# Reading a minibinder's interface with a putative dihydroxyacetone kinase regulator

The starting design is a 63-residue minibinder with three helices and an aromatic, acidic tail. It lies against a largely helical surface of its target, a putative dihydroxyacetone kinase regulator from Bacillota.

Target sequence: MSDSLITKRALANALKELMTEYPLNKITVGDIVERCNMNRKSFYYHFKDKYDLVNWIYYTEFVANFKEELIDSEWDFIEDICVFFYKNKAFYRNALQITGQNSFYEYFGEVLSPFILIYFESIFEESKNRNFYVTFFTDAFRTSISRWLLEGAKIPPEEFVGLIKSAVTGAAVKIVKELEQSIL

Starting design: MDDPLVMALLILFAFFDKEAFRYFFKLYRENDGNFSKEEKIEMVSRFKEYYRKYGDDFDFDFD

The two are predicted to dock like this:
């Protein structure tokens, strides 16, 4: 384990502890480095700001461990996200309270977009509206998952994903009924 | 007219039936986006099969 990684993990653990006590918008870089007996220079050597550190925690604890070869269904990724957020809901509910540039809310969308593109690669790559479709579905999943978590994740993650599947299936039922009518 | 409904269902297959998506997307490309009556029937039939298998888990009544 590199000295850089040891330092990053110490900063990450300090932020995690602080986020059990305070909202993210009330936590400063000074608070983080004081908690782990470091200085601001050490922090800024590794991270641009506290949001960069939040995003690094998500990357290292979920994104980097994701095994695309283990995906049997397009819903496996979405369910894995929801299960991970549920297991860590205090931290990510706190992180999601802040929106805007560099926020975890923005980063989460950046993580989702490549997987949306993978599902629809051939359709979206050949479409002049590629960016619209990717954005539309990324926003839908990000907003739905974020709202679920911000509201306290009162529905277990598997049940929540089932509701998303139900909504998608409902849209498909309507489309199938219209297709049947067009055949007549 | 029919192309928008076919495209919409194709996109939705990508979320719940990847095998159906790949099959119908290949046909969609080969036909330059124009599905025959027979191909639309096949698409409808594939979704109804999915719904029969998993429909008890959903809030919607298909028919």
């Amino acid at each position: 384990m590199s000295d850089s990684l040891i330092t990053k993990r110490a900063l990450a653990n300090a932020l995690k502890e602080l986020m059990t006590e305070y909202p993210l918008n009330k936590i400063t870089v000074g608070d983080i480095v004081e908690r782990c007996n470091m200085n601001r220079k050490s922090f800024y050597y590794h991270f641009k700001d506290k949001y960069d550190l939040v995003n690094w925690i998500y990357y290292t604890e979920f994104v980097a461990n994701f095994k695309e070869e283990l995906i049997d269904s397009e819903w496996d990724f979405i369910e894995d996200i929801c299960v991970f957020f549920y297991k860590n809901k205090a931290f990510y509910r706190n992180a999601l309270q802040i929106t805007g540039q560099n926020s975890f809310y923005e980063y989460f969308g950046e993580v989702l977009s490549p997987f949306i593109l993978i599902y629809f690669e051939s359709i979206f790559e050949e479409s002049k509206n590629r960016n619209f479709y990717v954005t539309f579905f990324t926003d839908a999943f990000r907003t739905s998952i974020s709202r679920w978590l911000l509201e306290g994740a009162k529905i277990p993650p598997e049940e929540f994903v089932g509701l998303i599947k139900s909504a998608v299936t409902g849209a498909a039922v309507k489309i199938v009924k219209e297709l049947e009518q067009s055949i007549l | 007219m029919d192309d928008p409904l076919v495209m919409a269902l194709l996109i939705l297959f990508a979320f719940f039936d990847k095998e159906a998506f790949r099959y119908f997307f290949k046909l969609y490309r080969e036909n330059d986006g124009n599905f025959s009556k027979e191909e639309k029937i096949e698409m409808v039939s594939r979704f109804k099969e999915y719904y029969r298998k998993y429909g008890d888990d959903f809030d919607f009544d298909f028919d």

Binder helix 1 sets A8, L9 and L12 against the target helix that carries A172, I175 and V176, while binder I11 and F15 reach an aromatic patch around target F120 and F137. Helix 2 covers target I123. Helix 3 and the tail follow the target from I183 back to S166. Throughout, residues numbered up to 63 are the binder's, and higher numbers are the target's.

Every structure and binding effect here comes from computation, with nothing measured. Each variant is compared with its parent, the best design up to that point.

## A8G and K48M

Problem: What happens when A8G in helix 1 is combined with K48M in helix 3?

Solution: The variant is predicted to bind far worse and has no reliable pose. In the parent, A8 rests on target I175 and K48 forms a salt bridge with target E180. Glycine may loosen the helix, and methionine cannot pair with a charge, so either could be responsible.

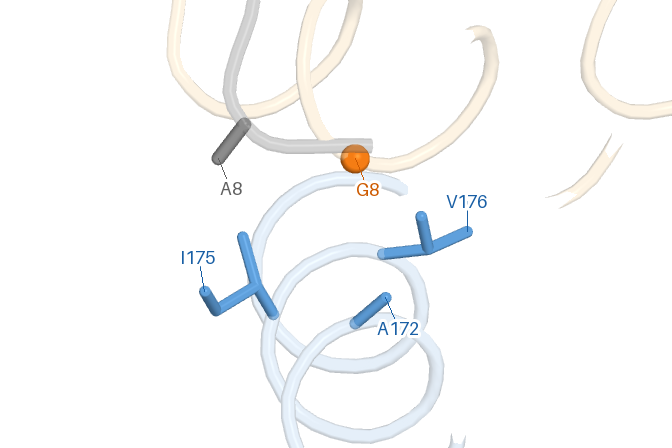
A8G beside target A172, I175 and V176, with the old side chain in gray, the new one in orange and target residues in blue. Throughout, dashed lines are the polar contacts of just the one model drawn; the text counts only contacts that most of the models share.

## F15M and K18R

Problem: How does the design respond to F15M in helix 1 and K18R in helix 2?

Solution: It performs about the same in silico, so the parent stays. M15 keeps the packing and backbone hydrogen bond with target W75, but exchanges F120, F137 and F141 for V168. R18 leans on target E74, which lysine only grazes. The gains and losses may cancel.

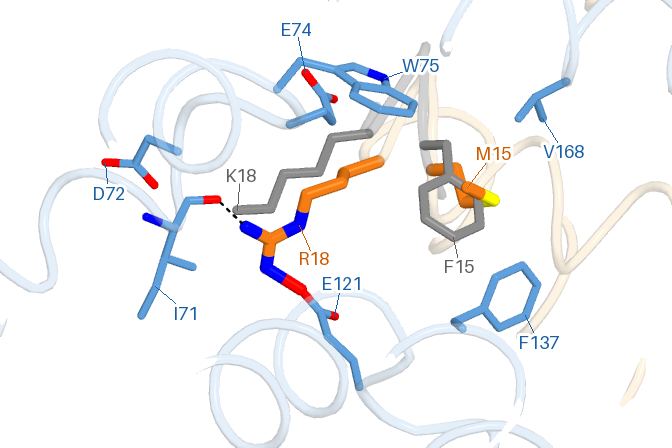
F15M and K18R with target E74, W75, F137 and V168.

## L9F and F47I

Problem: What follows from adding a ring to helix 1 with L9F and removing one from helix 3 with F47I?

Solution: A much weaker binder is expected, with no dependable placement on the target. The parent's L9 and F47 both meet target V176, and F47 also covers A172 and V173. Crowding on one side or a gap on the other could spoil that fit.

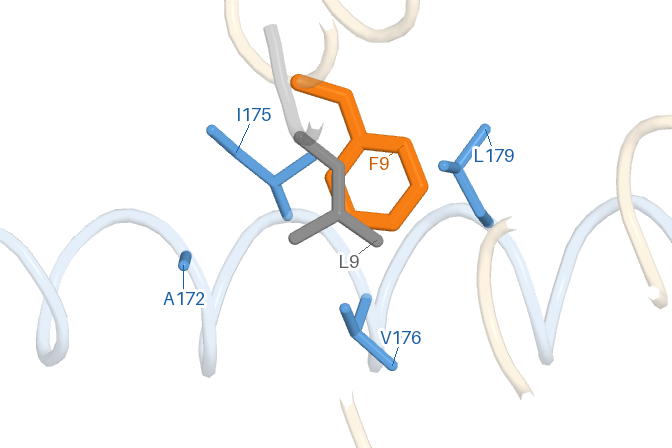
L9F near target A172, I175, V176 and L179.

## I41L

Problem: Does moving a side-chain branch in helix 3, through I41L, matter?

Solution: Predicted binding is essentially unchanged, and I41 is retained. Leucine touches target I183 just as isoleucine does, suggesting that this end of the interface accepts either shape.

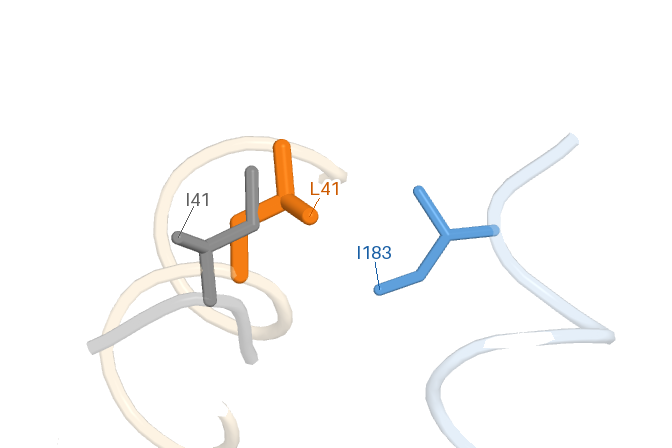
I41L next to target I183.

## D2Y

Problem: What does D2Y do in the loop before helix 1?

Solution: It underperforms in silico. D2 has no lasting target contact and the variant's pose is uncertain, so contacts do not explain the result. Aspartate often stabilizes the start of a helix, which may matter here.

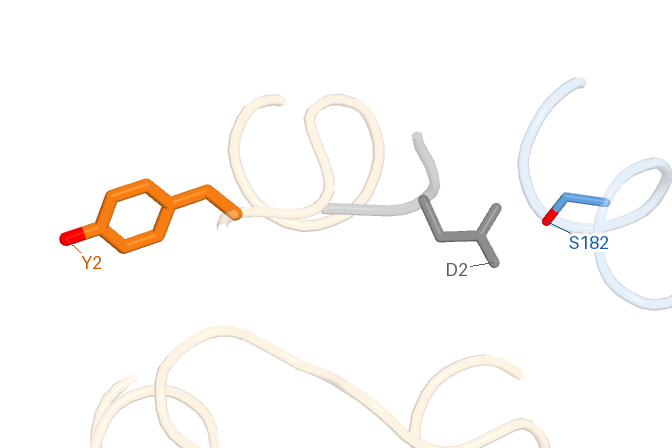
D2Y and target S182, with the variant laid onto the parent's pose.

## D17P

Problem: How does D17P fare in the turn between helices 1 and 2?

Solution: The variant is predicted to bind worse and cannot be placed with confidence. D17 has no steady partner on the target, so the cause may be indirect, with proline restricting the turn that positions both helices.

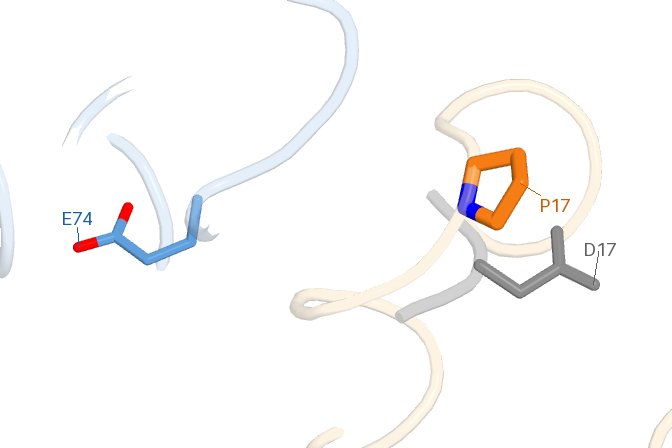
D17P near target E74.

## D17Y and Y51L

Problem: What if the turn takes D17Y while helix 3 takes Y51L?

Solution: This pair is expected to make a weaker binder, and no clear pose emerges. The parent's Y51 spans target T169 and V173, which leucine may cover less well. The loss of aspartate from the turn could also contribute.

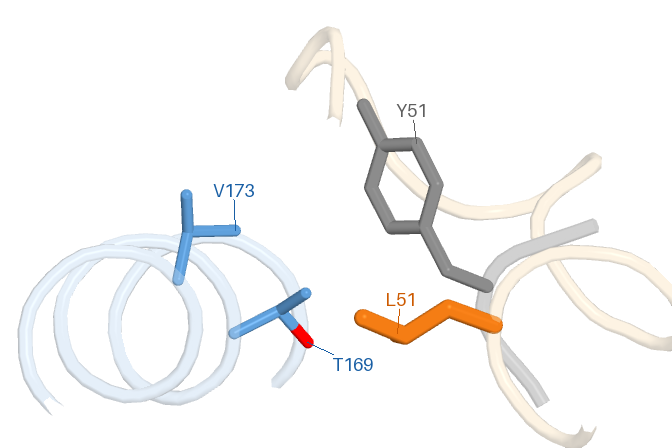
Y51L beside target T169 and V173.

## F13R and F21Q

Problem: What is the effect of two polar substitutions, F13R in helix 1 and F21Q in helix 2?

Solution: Predicted binding is worse, with the pose unresolved. Glutamine replaces a ring that lies on target I123, probably weakening a hydrophobic contact. F13 has no consistent target contact, though it might support the binder's own fold.

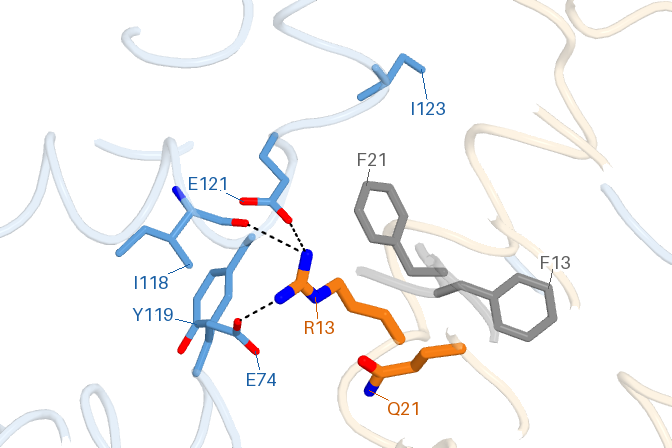
F13R and F21Q with target E74, Y119, E121 and I123.

## D17R and Y51F

Problem: How do a charge reversal in the turn, D17R, and a hydroxyl removal in helix 3, Y51F, work together?

Solution: They underperform in silico and yield no trustworthy pose. Phenylalanine could in principle preserve tyrosine's packing on target T169 and V173. Every replacement of D17 so far accompanies a decline, which points toward the turn, although only proline is tested alone.

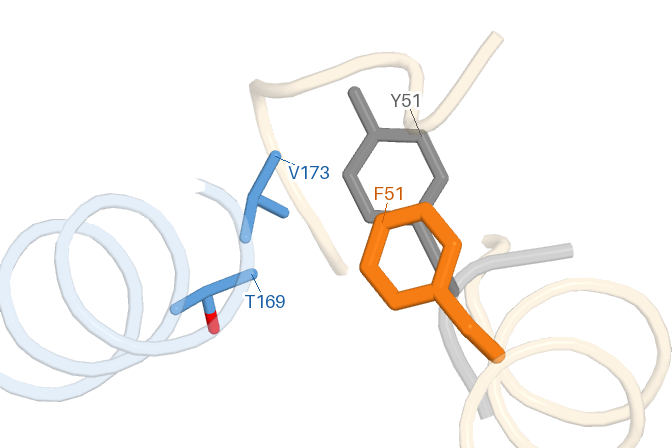
Y51F beside target T169 and V173.

## M7F and E39Q

Problem: What comes of M7F in helix 1 together with E39Q in helix 3?

Solution: The variant is predicted to bind better and becomes the parent. F7 keeps methionine's contact with target I123 and also reaches Y133, while position 39 has no steady target contact before or after. Binder F16 meanwhile shifts from target A172 to W75 and T169. Added aromatic packing is a plausible cause, but neither substitution is isolated.

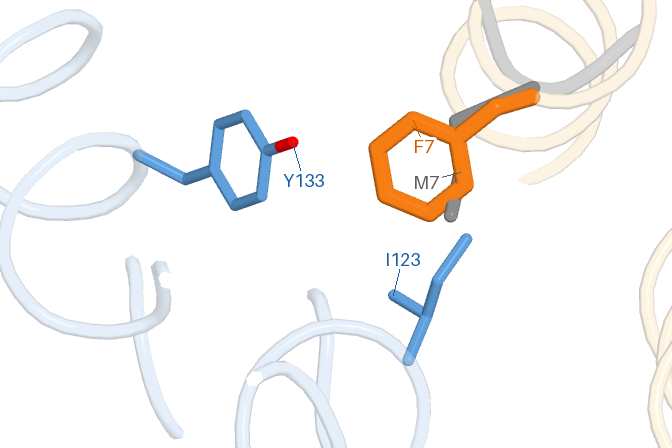
M7F with target I123 and Y133.

## L10E and F62V

Problem: How does this parent take L10E in helix 1 and F62V in the tail?

Solution: It is expected to become a far weaker binder, lacking a well-defined pose. In the parent, L10 touches target I123 and F62 lies across V173, V176 and K177. Glutamate brings charge to a hydrophobic contact and valine has much less reach than phenylalanine, so both may be costly.

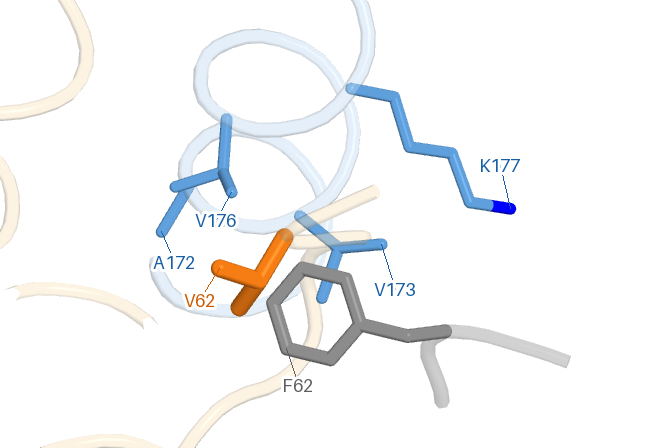
F62V with target V173, V176 and K177, the variant laid onto the parent's pose.

## L5S and V44W

Problem: What happens when L5S shrinks a helix 1 side chain and V44W enlarges one in helix 3?

Solution: The variant underperforms in silico. S5 keeps target L179 but loses E178, and W44 keeps V176 and E180 but loses L179. The pose shifts, perhaps to make room for tryptophan. Binder D2 gains hydrogen bonds to target S127, N129 and Y133, while helix 1 gives up contacts with F120, F137 and I175.

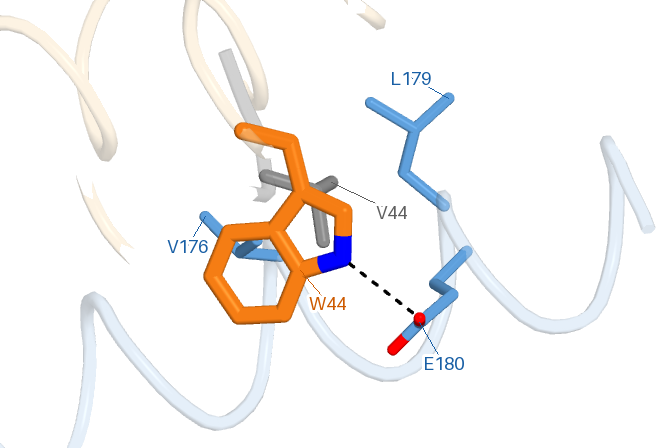
V44W among target V176, L179 and E180.

## F15M and Y50W

Problem: What does F15M in helix 1 do when paired with Y50W in helix 3?

Solution: The pair outperforms the parent in silico, and both substitutions are carried forward. M15 stays on target W75 and F120, trades F137 and F141 for V168, and gains a backbone hydrogen bond to W75. Neither Y50 nor W50 makes a steady target contact here. Since F15M with K18R gives no gain in the starting design, the benefit may depend on W50 or on the changed parent.

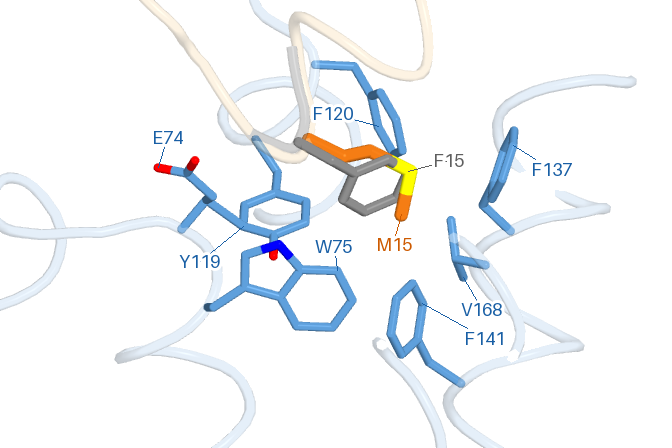
F15M amid target W75, F120, F137, F141 and V168.

## Y51S and F60L

Problem: What results from Y51S in helix 3 and F60L in the tail?

Solution: Binding is predicted to be far worse. S51 lets go of target T169 and V173, and L60 moves from S166 and G170 to T169. Binder L9 and L12 also lose target V176 and I175, respectively. The rings probably cover this stretch of small target side chains better than their replacements can.

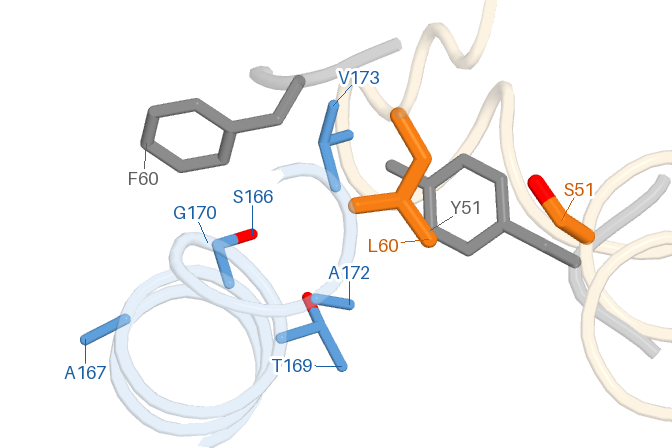
F60L and Y51S along target S166, T169, G170 and V173.

## L5Q and L12I

Problem: How does helix 1 respond to L5Q and L12I?

Solution: The variant roughly matches the parent in silico and is not adopted. Q5 keeps target L179 and swaps E178 for I175, while I12 keeps A172 but loses I175. Coverage of target I175 passes from one position to the other, which may explain the balance.

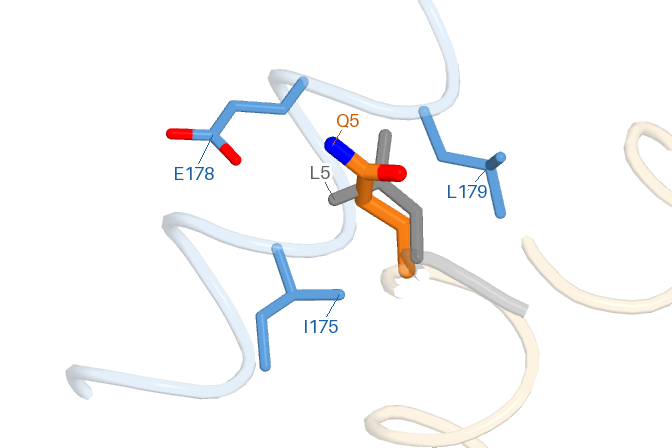
L5Q beside target I175, E178 and L179.

## V6I and M15H

Problem: What about V6I and M15H, also in helix 1?

Solution: A far weaker binder is expected. Position 6 only brushes target L179 with either side chain. H15 still meets target W75 and F120, but loses V168 and the backbone hydrogen bond to W75. A polar ring in this hydrophobic patch is the likelier cause, though it is not tested alone.

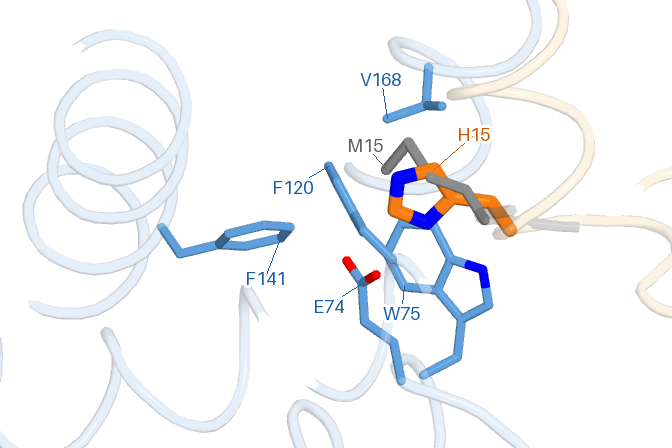
M15H with target W75, F120, F141 and V168.

## V6M and F58M

Problem: How do two methionines fare, V6M in helix 1 and F58M in the tail?

Solution: The variant is predicted to bind worse. M6 settles onto target L179, which valine hardly reaches, but M58 keeps only T169 and loses K165 and S166. Binder L9 also slips from target V176 to L179. The new packing apparently does not make up for what is lost.

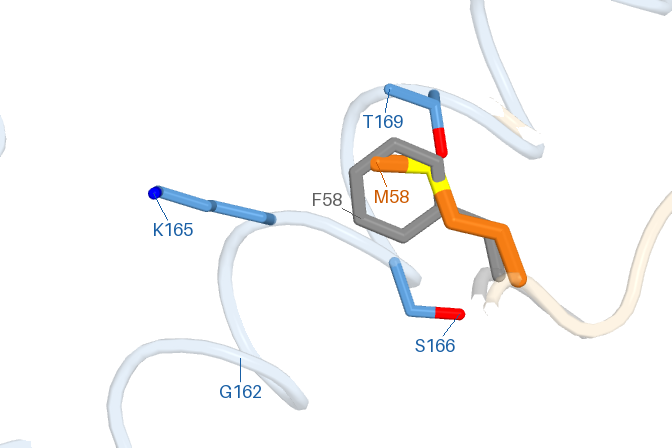
F58M near target K165, S166 and T169.

## F16L

Problem: What does F16L do at the end of helix 1?

Solution: It outperforms the parent in silico by a wide margin and is kept. F16 touches target W75, K165, V168 and T169, whereas L16 touches only V168. Its binder neighbours gain, however: L12 reaches target A171, M15 reaches F141 and K18 reaches D72. The smaller side chain may let helix 1 seat more closely, outweighing losses that include the backbone hydrogen bond from binder D59 to target S166.

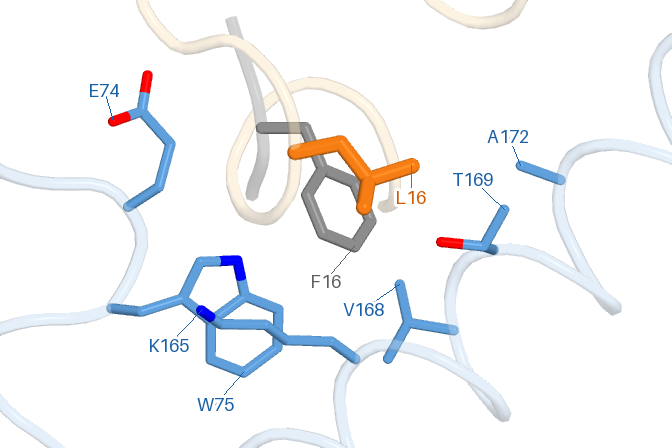
F16L with target W75, K165, V168 and T169.

## The design with M7F, F15M, F16L, E39Q and Y50W

The best design overall carries these five substitutions. It is predicted to bind far better than the starting design, and its interface is modelled with confidence.

Final design: MDDPLVFALLILFAMLDKEAFRYFFKLYRENDGNFSKEQKIEMVSRFKEWYRKYGDDFDFDFD

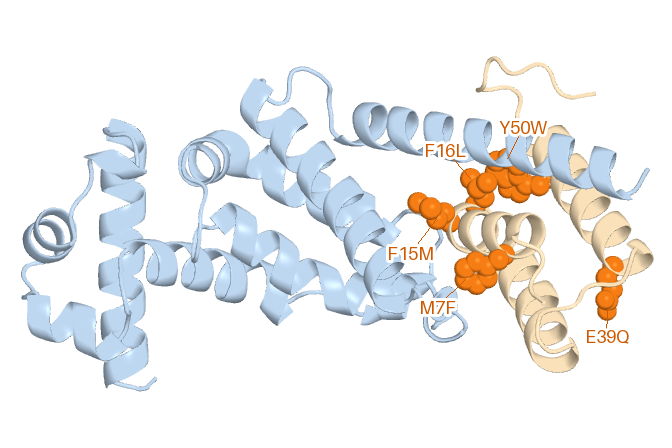
The whole final complex, with the target in pale blue, the binder in pale orange and side chains that differ from the start as orange spheres.

## What this target wants from a binder

The predictions favor a hydrophobic helix 1 with carefully matched side-chain sizes. In the best design, aromatic F7 meets target I123 and Y133, and flexible M15 fits among W75, F120, F141 and V168, though each arrives with a second substitution. The clearest single preference is for leucine over phenylalanine at binder position 16. Small A8 and aliphatic L9 and L12 cover the target from A171 to V176.

Along the same target helix, the predictions favor keeping binder rings at 47, 51, 58, 60 and 62, a compact V44, and K48 opposite target E180. Much of this evidence comes from paired substitutions. Binder positions 5, 12 and 41 show some latitude, accepting glutamine, isoleucine and leucine, respectively.

The computed results argue against polar replacements at binder positions 10, 15 and 21, trimming the tail's rings, and adding bulk at 9 or 44. They also favor keeping D2 and D17, since a residue can matter even without a steady hold on the target.